# Designing a minibinder for ribosomal protein uL29

The target is large ribosomal subunit protein uL29, from the Terrabacteria group.

Target sequence: MAKNKKEKEIKKVVRESETDKIRKMDESMILKQIKELKQELFNLRFQAAVGKLENTASISKTKKQIARMKTVLTERANADKIGGNYGAQ

Starting binder sequence: SPSPSEQEEAKEDIESFVEDLQNALESIFENDASFEEALEIFRKYMRQIRRLMRKYKDSLTEEERELLRRLMRFLEDADEEVEEEEAEENN

Structure prediction before any mutation:
Amino acid sequence: MAKNKKEKEIKKVVRESETDKIRKMDESMILKQIKELKQELFNLRFQAAVGKLENTASISKTKKQIARMKTVLTERANADKIGGNYGAQ
Amino acid sequence: SPSPSEQEEAKEDIESFVEDLQNALESIFENDASFEEALEIFRKYMRQIRRLMRKYKDSLTEEERELLRRLMRFLEDADEEVEEEEAEENN
Repeated sequence: MAKNKKEKEIKKVVRESETDKIRKMDESMILKQIKELKQELFNLRFQAAVGKLENTASISKTKKQIARMKTVLTERANADKIGGNYGAQ
Repeated sequence: SPSPSEQEEAKEDIESFVEDLQNALESIFENDASFEEALEIFRKYMRQIRRLMRKYKDSLTEEERELLRRLMRFLEDADEEVEEEEAEENN
């Protein structure tokens, strides 16, 4: 059976990463999503602090998505050659 | 125990504090609070935690004390994150 080879090829072809999906969004939508994710992360952290959150994997997942979105914004700022707003600090 | 009324008062104050904090945090996002407004809220409740711990120094259960410590760390982390965001936007 060649199922494993097919699955690797499909994963390779369908390996549209979360970051690749973000690269298709305009900047206003990315900023809006960052704001929404920060609100979600903040609520998750509060729930963890009060002892109501058992699955902290959701915190890590949300942090990673925010980081991906910030990475795309940095890539765009560097491509505009105006990285002074987001450049080395 | 010599202070059952103080223990009940501490429990009520902590419960009220947690509810008030939750509502204040929710309002930050509902009202699109400025960085300054968010920081003021975090620092207000950090001060309130310190007051609760001093007022009920010997009356807090271990669980209540741990809860207040976790909430203090949460607010300190939130304060630091907002300060970092403010610095990034101003630079």

All structures and binding effects here are inferred by computation, not observed in experiments.

## Variant 1

Problem: Is the binder with Leu21Met and Ala78Phe predicted to improve on the starting design?

Solution: No, it is a large step backward. In the starting design, the first incumbent, Leu21 on helix 1 rests against target Phe46, and Ala78 on helix 3 against target Phe42. The variant has no reliable modelled placement. A bulky ring at 78 may crowd the interface, but either mutation could be responsible.

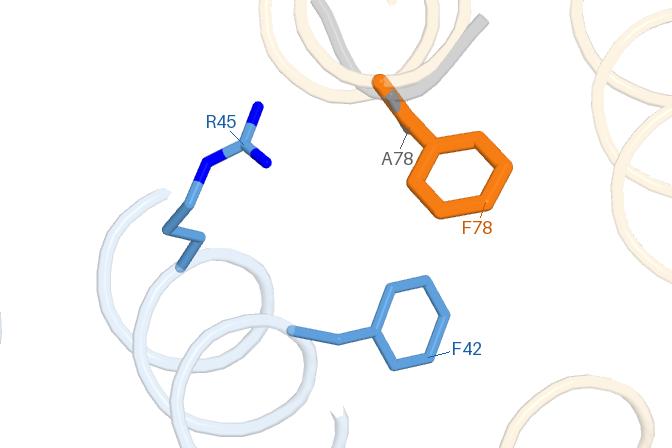
Ala78Phe beside target Phe42 and Arg45, with the old side chain gray, the new one orange and target residues blue. These views use one predicted model apiece and draw its polar contacts as dashes; only those that persist from model to model count as bonds in the text.

## Variant 2

Problem: Is predicted binding better after Phe74Leu and Glu81Gly, or not?

Solution: It is much worse. On the incumbent's helix 3, Phe74 lies against target Phe42, Arg45 and Phe46, while Glu81 forms a salt bridge with target Arg45. Leucine offers less surface, and glycine removes the charge and tends to weaken helices. Either could explain why no dependable complex emerges.

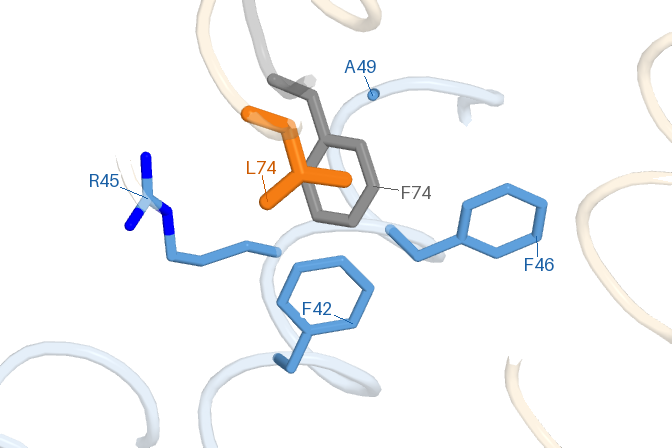
Phe74Leu with target Phe42, Arg45, Phe46 and Ala49.

## Variant 3

Problem: Could Phe29Leu and Arg70Lys boost the binder's predicted affinity?

Solution: No, it likely stays about level, so the incumbent remains. On helix 1, Leu29 keeps the old ring's contacts with target Gln39 and Phe42 but loses target Lys38. On helix 3, Lys70 still meets target Ala49, without arginine's hydrogen bond to that backbone. Both lost interactions appear dispensable here.

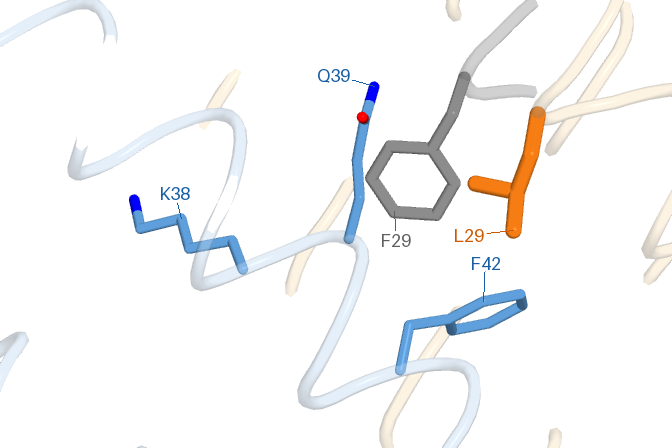
Phe29Leu with target Lys38, Gln39 and Phe42.

## Variant 4

Problem: Is the Leu21Phe, Glu81Ala variant predicted to improve on the incumbent?

Solution: No, it falls far behind, with no trustworthy bound arrangement. Phenylalanine may be too large where binder Leu21 meets target Phe46, and alanine cannot pair with target Arg45 as Glu81 does. Their separate effects are unknown.

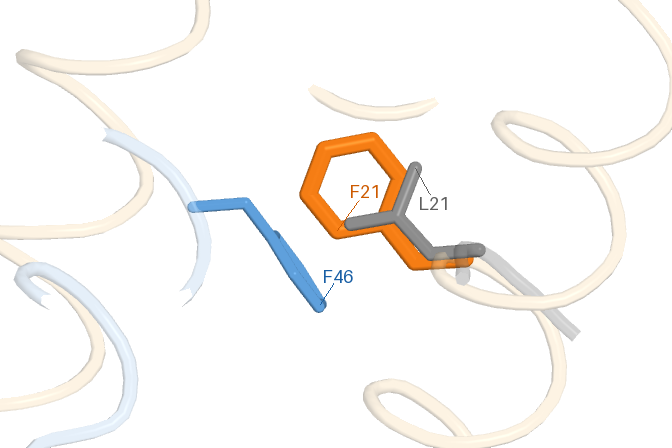
Leu21Phe beside target Phe46.

## Variant 5

Problem: After Leu25Ala, Phe29Val, Phe42Met and Phe74Tyr, is binding expected to be better?

Solution: No, far worse, and the binder's placement becomes uncertain. All four original residues touch target Phe42: Leu25 and Phe29 from helix 1, the binder's own Phe42 from helix 2, and Phe74 from helix 3. Trimming side chains while adding a hydroxyl plausibly disrupts this shared hydrophobic cluster.

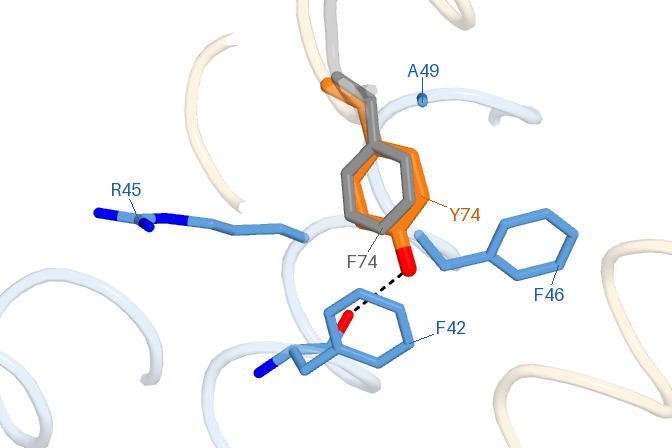
Phe74Tyr with target Phe42, Arg45, Phe46 and Ala49.

## Variant 6

Problem: Could Phe42Gln and Arg70His raise the computed affinity?

Solution: No, they likely reduce it sharply, leaving no credible docking. Glutamine puts a polar amide where binder Phe42 meets the target's Phe42 ring. Histidine has less reach than binder Arg70 toward target Ala49. Variant 3 tolerates losing that hydrogen bond, so its loss alone seems an unlikely explanation.

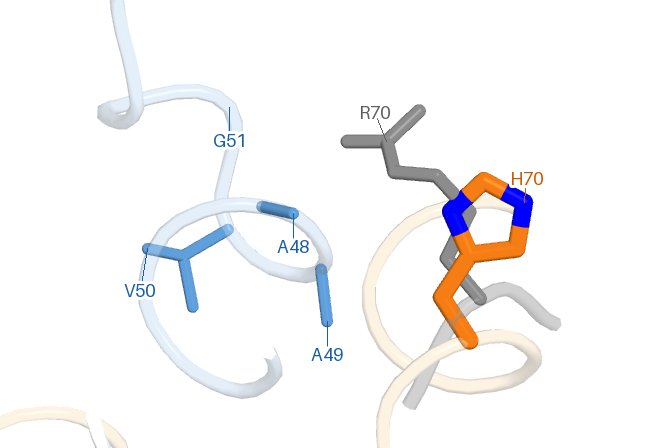
Arg70His near target Ala48, Ala49, Val50 and Gly51.

## Variant 7

Problem: Are Leu21Ile, Leu25Phe, Phe29Leu and Glu85Tyr together a predicted improvement?

Solution: No, a step backward. Binder Ile21 retains target Phe46, and Phe25 retains target Phe42 and Phe46. However, Leu29 loses target Lys38, and Tyr85 on helix 3 only grazes that lysine, where glutamate forms a salt bridge. Binder Phe74 gains target Ala49, while Ala78 loses target Phe42. Since Phe29Leu is tolerated in variant 3, the lost charge pair or altered packing is more suspect.

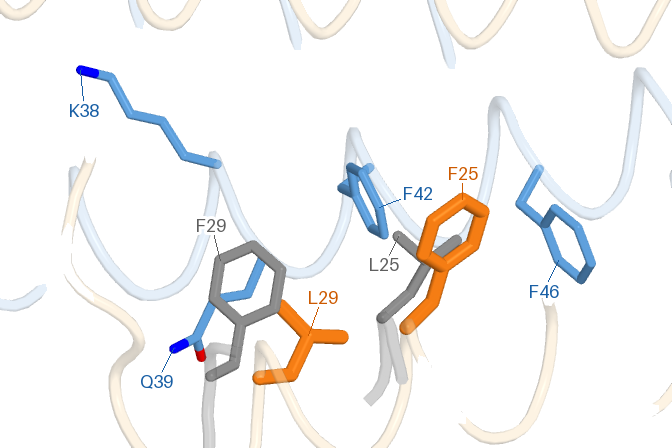
Phe29Leu and Leu25Phe with target Lys38, Gln39, Phe42 and Phe46.

## Variant 8

Problem: Is modelled binding better after Leu25Gly and Ile28Met, or not?

Solution: Better, yes, and this becomes the incumbent. On helix 1, Gly25 gives up leucine's contact with target Phe46 and only brushes target Phe42. Met28 now reaches that Phe42 ring, whereas Ile28 has no lasting target contact. Binder Glu88 gains a salt bridge to target Lys70, though Ala78 loosens from target Phe42. Glycine may open space for the flexible methionine, but neither mutation is tested alone.

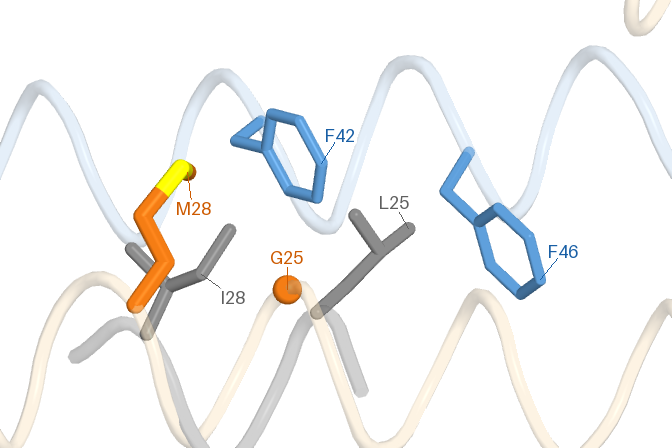
Leu25Gly and Ile28Met with target Phe42 and Phe46.

## Variant 9

Problem: Could Met28Trp and Phe29Tyr strengthen predicted binding?

Solution: No, they likely weaken it. Binder Trp28 loses methionine's hold on target Phe42 and merely skims target Gln39. Tyr29 keeps Gln39 but leaves target Lys38 and Phe42. New hydrogen bonds to Gln39, involving backbone atoms, appear at binder positions 25 and 29, but apparently cannot make up for the lost hydrophobic contact.

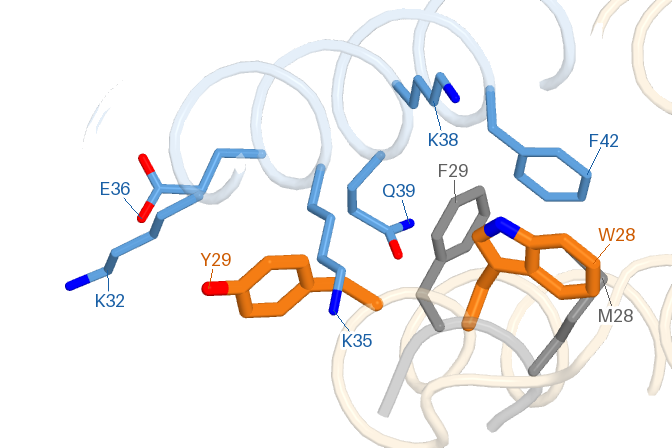
Phe29Tyr and Met28Trp near target Lys35, Lys38, Gln39 and Phe42.

## Variant 10

Problem: Is the variant with Phe29Leu, Arg70Tyr, Glu81Asp and Glu85Met predicted to beat the incumbent?

Solution: No, it is a major setback, with no well-defined complex. Binder position 29 loses its ring, and tyrosine replaces the flexible arginine beside target Ala49. Asp81 shortens the acid facing target Arg45, and Met85 removes the charge facing target Lys38. Disturbing both salt bridges may contribute.

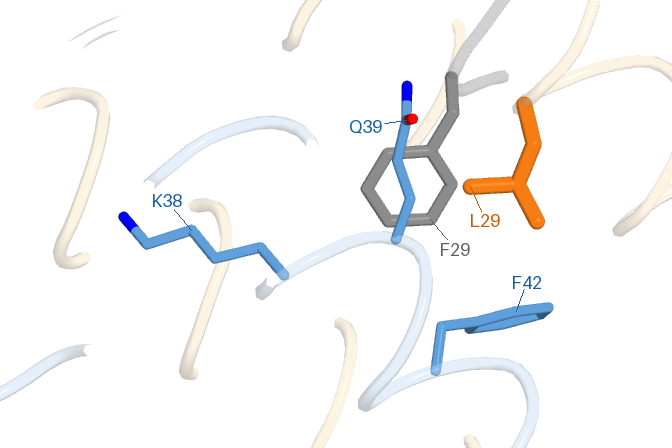
Phe29Leu with target Lys38, Gln39 and Phe42.

## Variant 11

Problem: Is binding expected to be better after Val18Phe, Asp32Ser, Arg70Met and Glu81Gln?

Solution: No, much worse, and the docking is unresolved. Val18, on helix 1 against target Phe46, becomes bulkier, while Met70 cannot reproduce arginine's hydrogen bond to target Ala49. Neutralizing loop residue Asp32 and helix residue Glu81 removes the partners of target Lys35 and Arg45, probably a poor match for this basic surface.

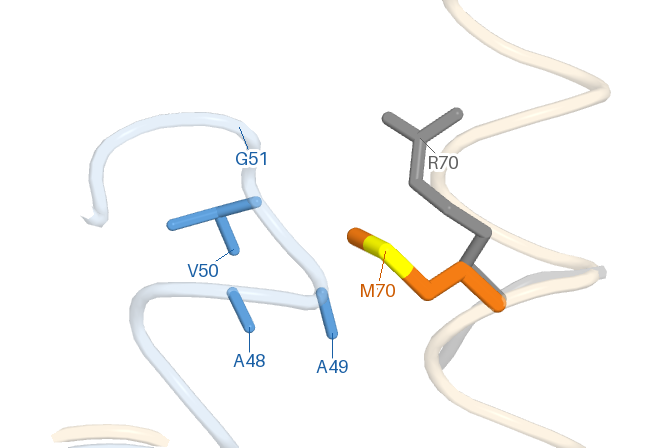
Arg70Met, laid onto the earlier design's pose, near target Ala48, Ala49, Val50 and Gly51.

## Variant 12

Problem: Could Val18Phe and Gly25Ile boost the modelled affinity?

Solution: No, it likely drops steeply. Binder Ile25 engages target Phe42 and Phe46, and Ala78 regains target Phe42. Yet Phe18 loses valine's steady contact with target Phe46, binder Phe29 leaves target Lys38, and the bridge from binder Glu88 to target Lys70 disappears. The added bulk may shift helix 1, though the contacts only partly explain such a large drop.

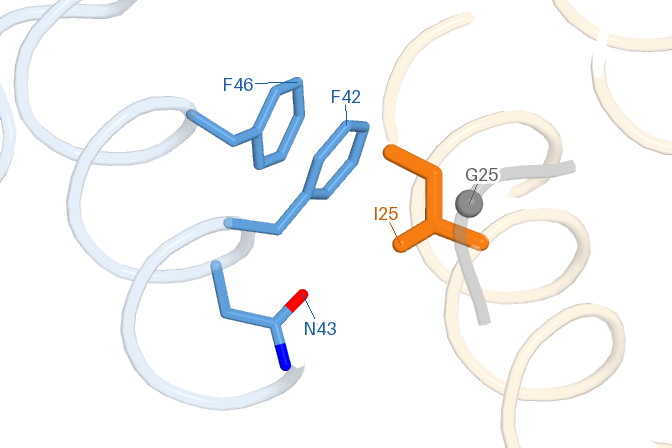
Gly25Ile with target Phe42, Asn43 and Phe46.

## Variant 13

Problem: Do Gln22Leu, Ala78Ser, Glu81Asp and Glu85Met give a predicted improvement?

Solution: No, a large step backward. Leu22 on helix 1 keeps glutamine's contact with target Phe46, Ser78 stays marginal at target Phe42, and Asp81 still pairs with target Arg45. The clearest change is that binder Met85 leans on target Lys38 without a salt bridge. That may matter, but the contacts do not account for the size of the decline.

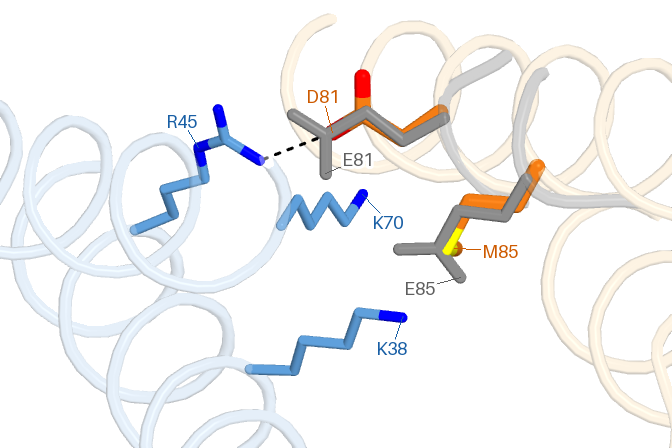
Glu81Asp and Glu85Met with target Lys38, Arg45 and Lys70.

## Variant 14

Problem: Is computed binding better after Phe17Leu, Leu67Ile, Arg73Lys and Ala78Leu, or not?

Solution: Better, yes, and all four carry forward in the new incumbent. Binder Leu78 settles against target Phe42, which alanine hardly reaches. On helix 3, Ile67 only grazes target Ala49 and Val50, loosening leucine's contact with Val50, but binder Val18 and Leu71 now meet that valine. Binder positions 17 and 73 have no steady target contact before or after. Binder Phe42 eases off target Phe42, and the Glu88 bridge to target Lys70 is lost. Leucine filling a gap at 78 is a plausible but unisolated cause.

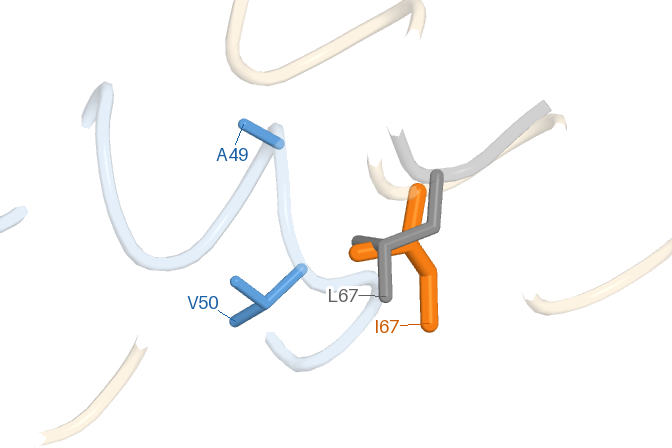
Leu67Ile beside target Ala49 and Val50.

## Variant 15

Problem: Could Phe29Met, Phe42Leu, Glu81Ile and Glu85Asp increase predicted affinity?

Solution: No, they likely cut it severely, and no convincing placement results. The binder loses its rings at 29 and 42, both near target Phe42. Ile81 cannot form a salt bridge with target Arg45, and Asp85 has less reach toward target Lys38. Packing and charge pairing may both suffer.

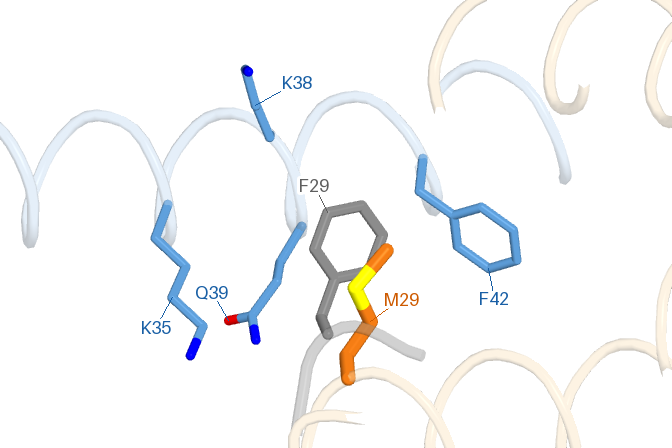
Phe29Met with target Lys35, Lys38, Gln39 and Phe42.

## Variant 16

Problem: Is the Gly25Ile, Phe42Tyr variant predicted to improve on the incumbent?

Solution: No, it is far worse, with no reliable bound structure. Binder Gly25 and Phe42 touch target Phe42 only lightly. Isoleucine may crowd neighboring Met28, which would also fit variant 12, while tyrosine's hydroxyl may disturb the binder's own packing. These slight contacts alone do not explain the result.

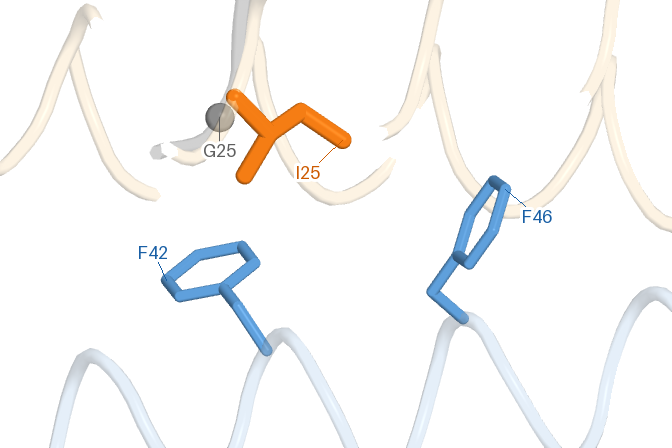
Gly25Ile with target Phe42 and Phe46.

## The overall best design

Variant 14 is the overall best, carrying Leu25Gly and Ile28Met along with Phe17Leu, Leu67Ile, Arg73Lys and Ala78Leu. Its predicted binding is far better than the starting design's, and its interface is modelled with confidence.

Final sequence: SPSPSEQEEAKEDIESLVEDLQNAGESMFENDASFEEALEIFRKYMRQIRRLMRKYKDSLTEEEREILRRLMKFLEDLDEEVEEEEAEENN

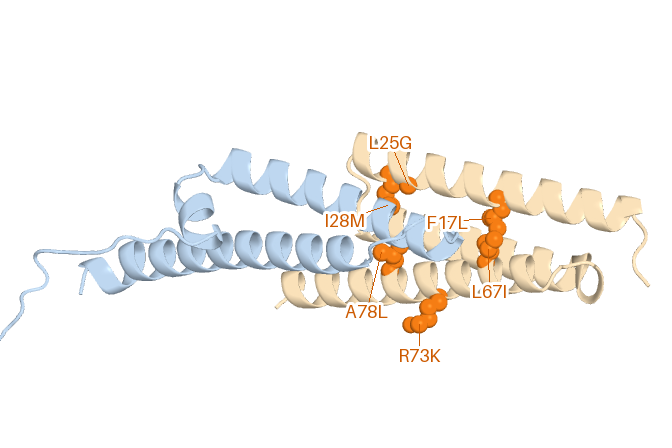
The whole final complex, with the target pale blue, the binder pale orange and side chains that differ from the start as orange spheres.

## What this target wants

The predictions favor hydrophobic cover for target Phe42, supplied by binder Met28, Phe29, Phe74 and Leu78. Flexible methionine suits 28 when paired with glycine at 25, a ring spans both target phenylalanines from 74, and medium-sized leucine suits 78. Binder Val18, Leu21, Gln22 and Leu71 surround target Phe46, with Val18 and Leu71 also reaching target Val50. Binder Arg70 meets target Ala49, although lysine there is tolerated alongside leucine at 29.

They also favor acids facing the target's basic residues: binder Asp32 for Lys35, Glu81 for Arg45 and Glu85 for Lys38.

The changes to avoid are neutralizing those acids or shortening the glutamates, replacing binder Phe42 or Phe74, adding large rings at 18, 21, 28 or 78, and refilling position 25 once Met28 is present. Each appears only in combination with other mutations, so these cautions describe patterns in the predictions rather than proven individual effects.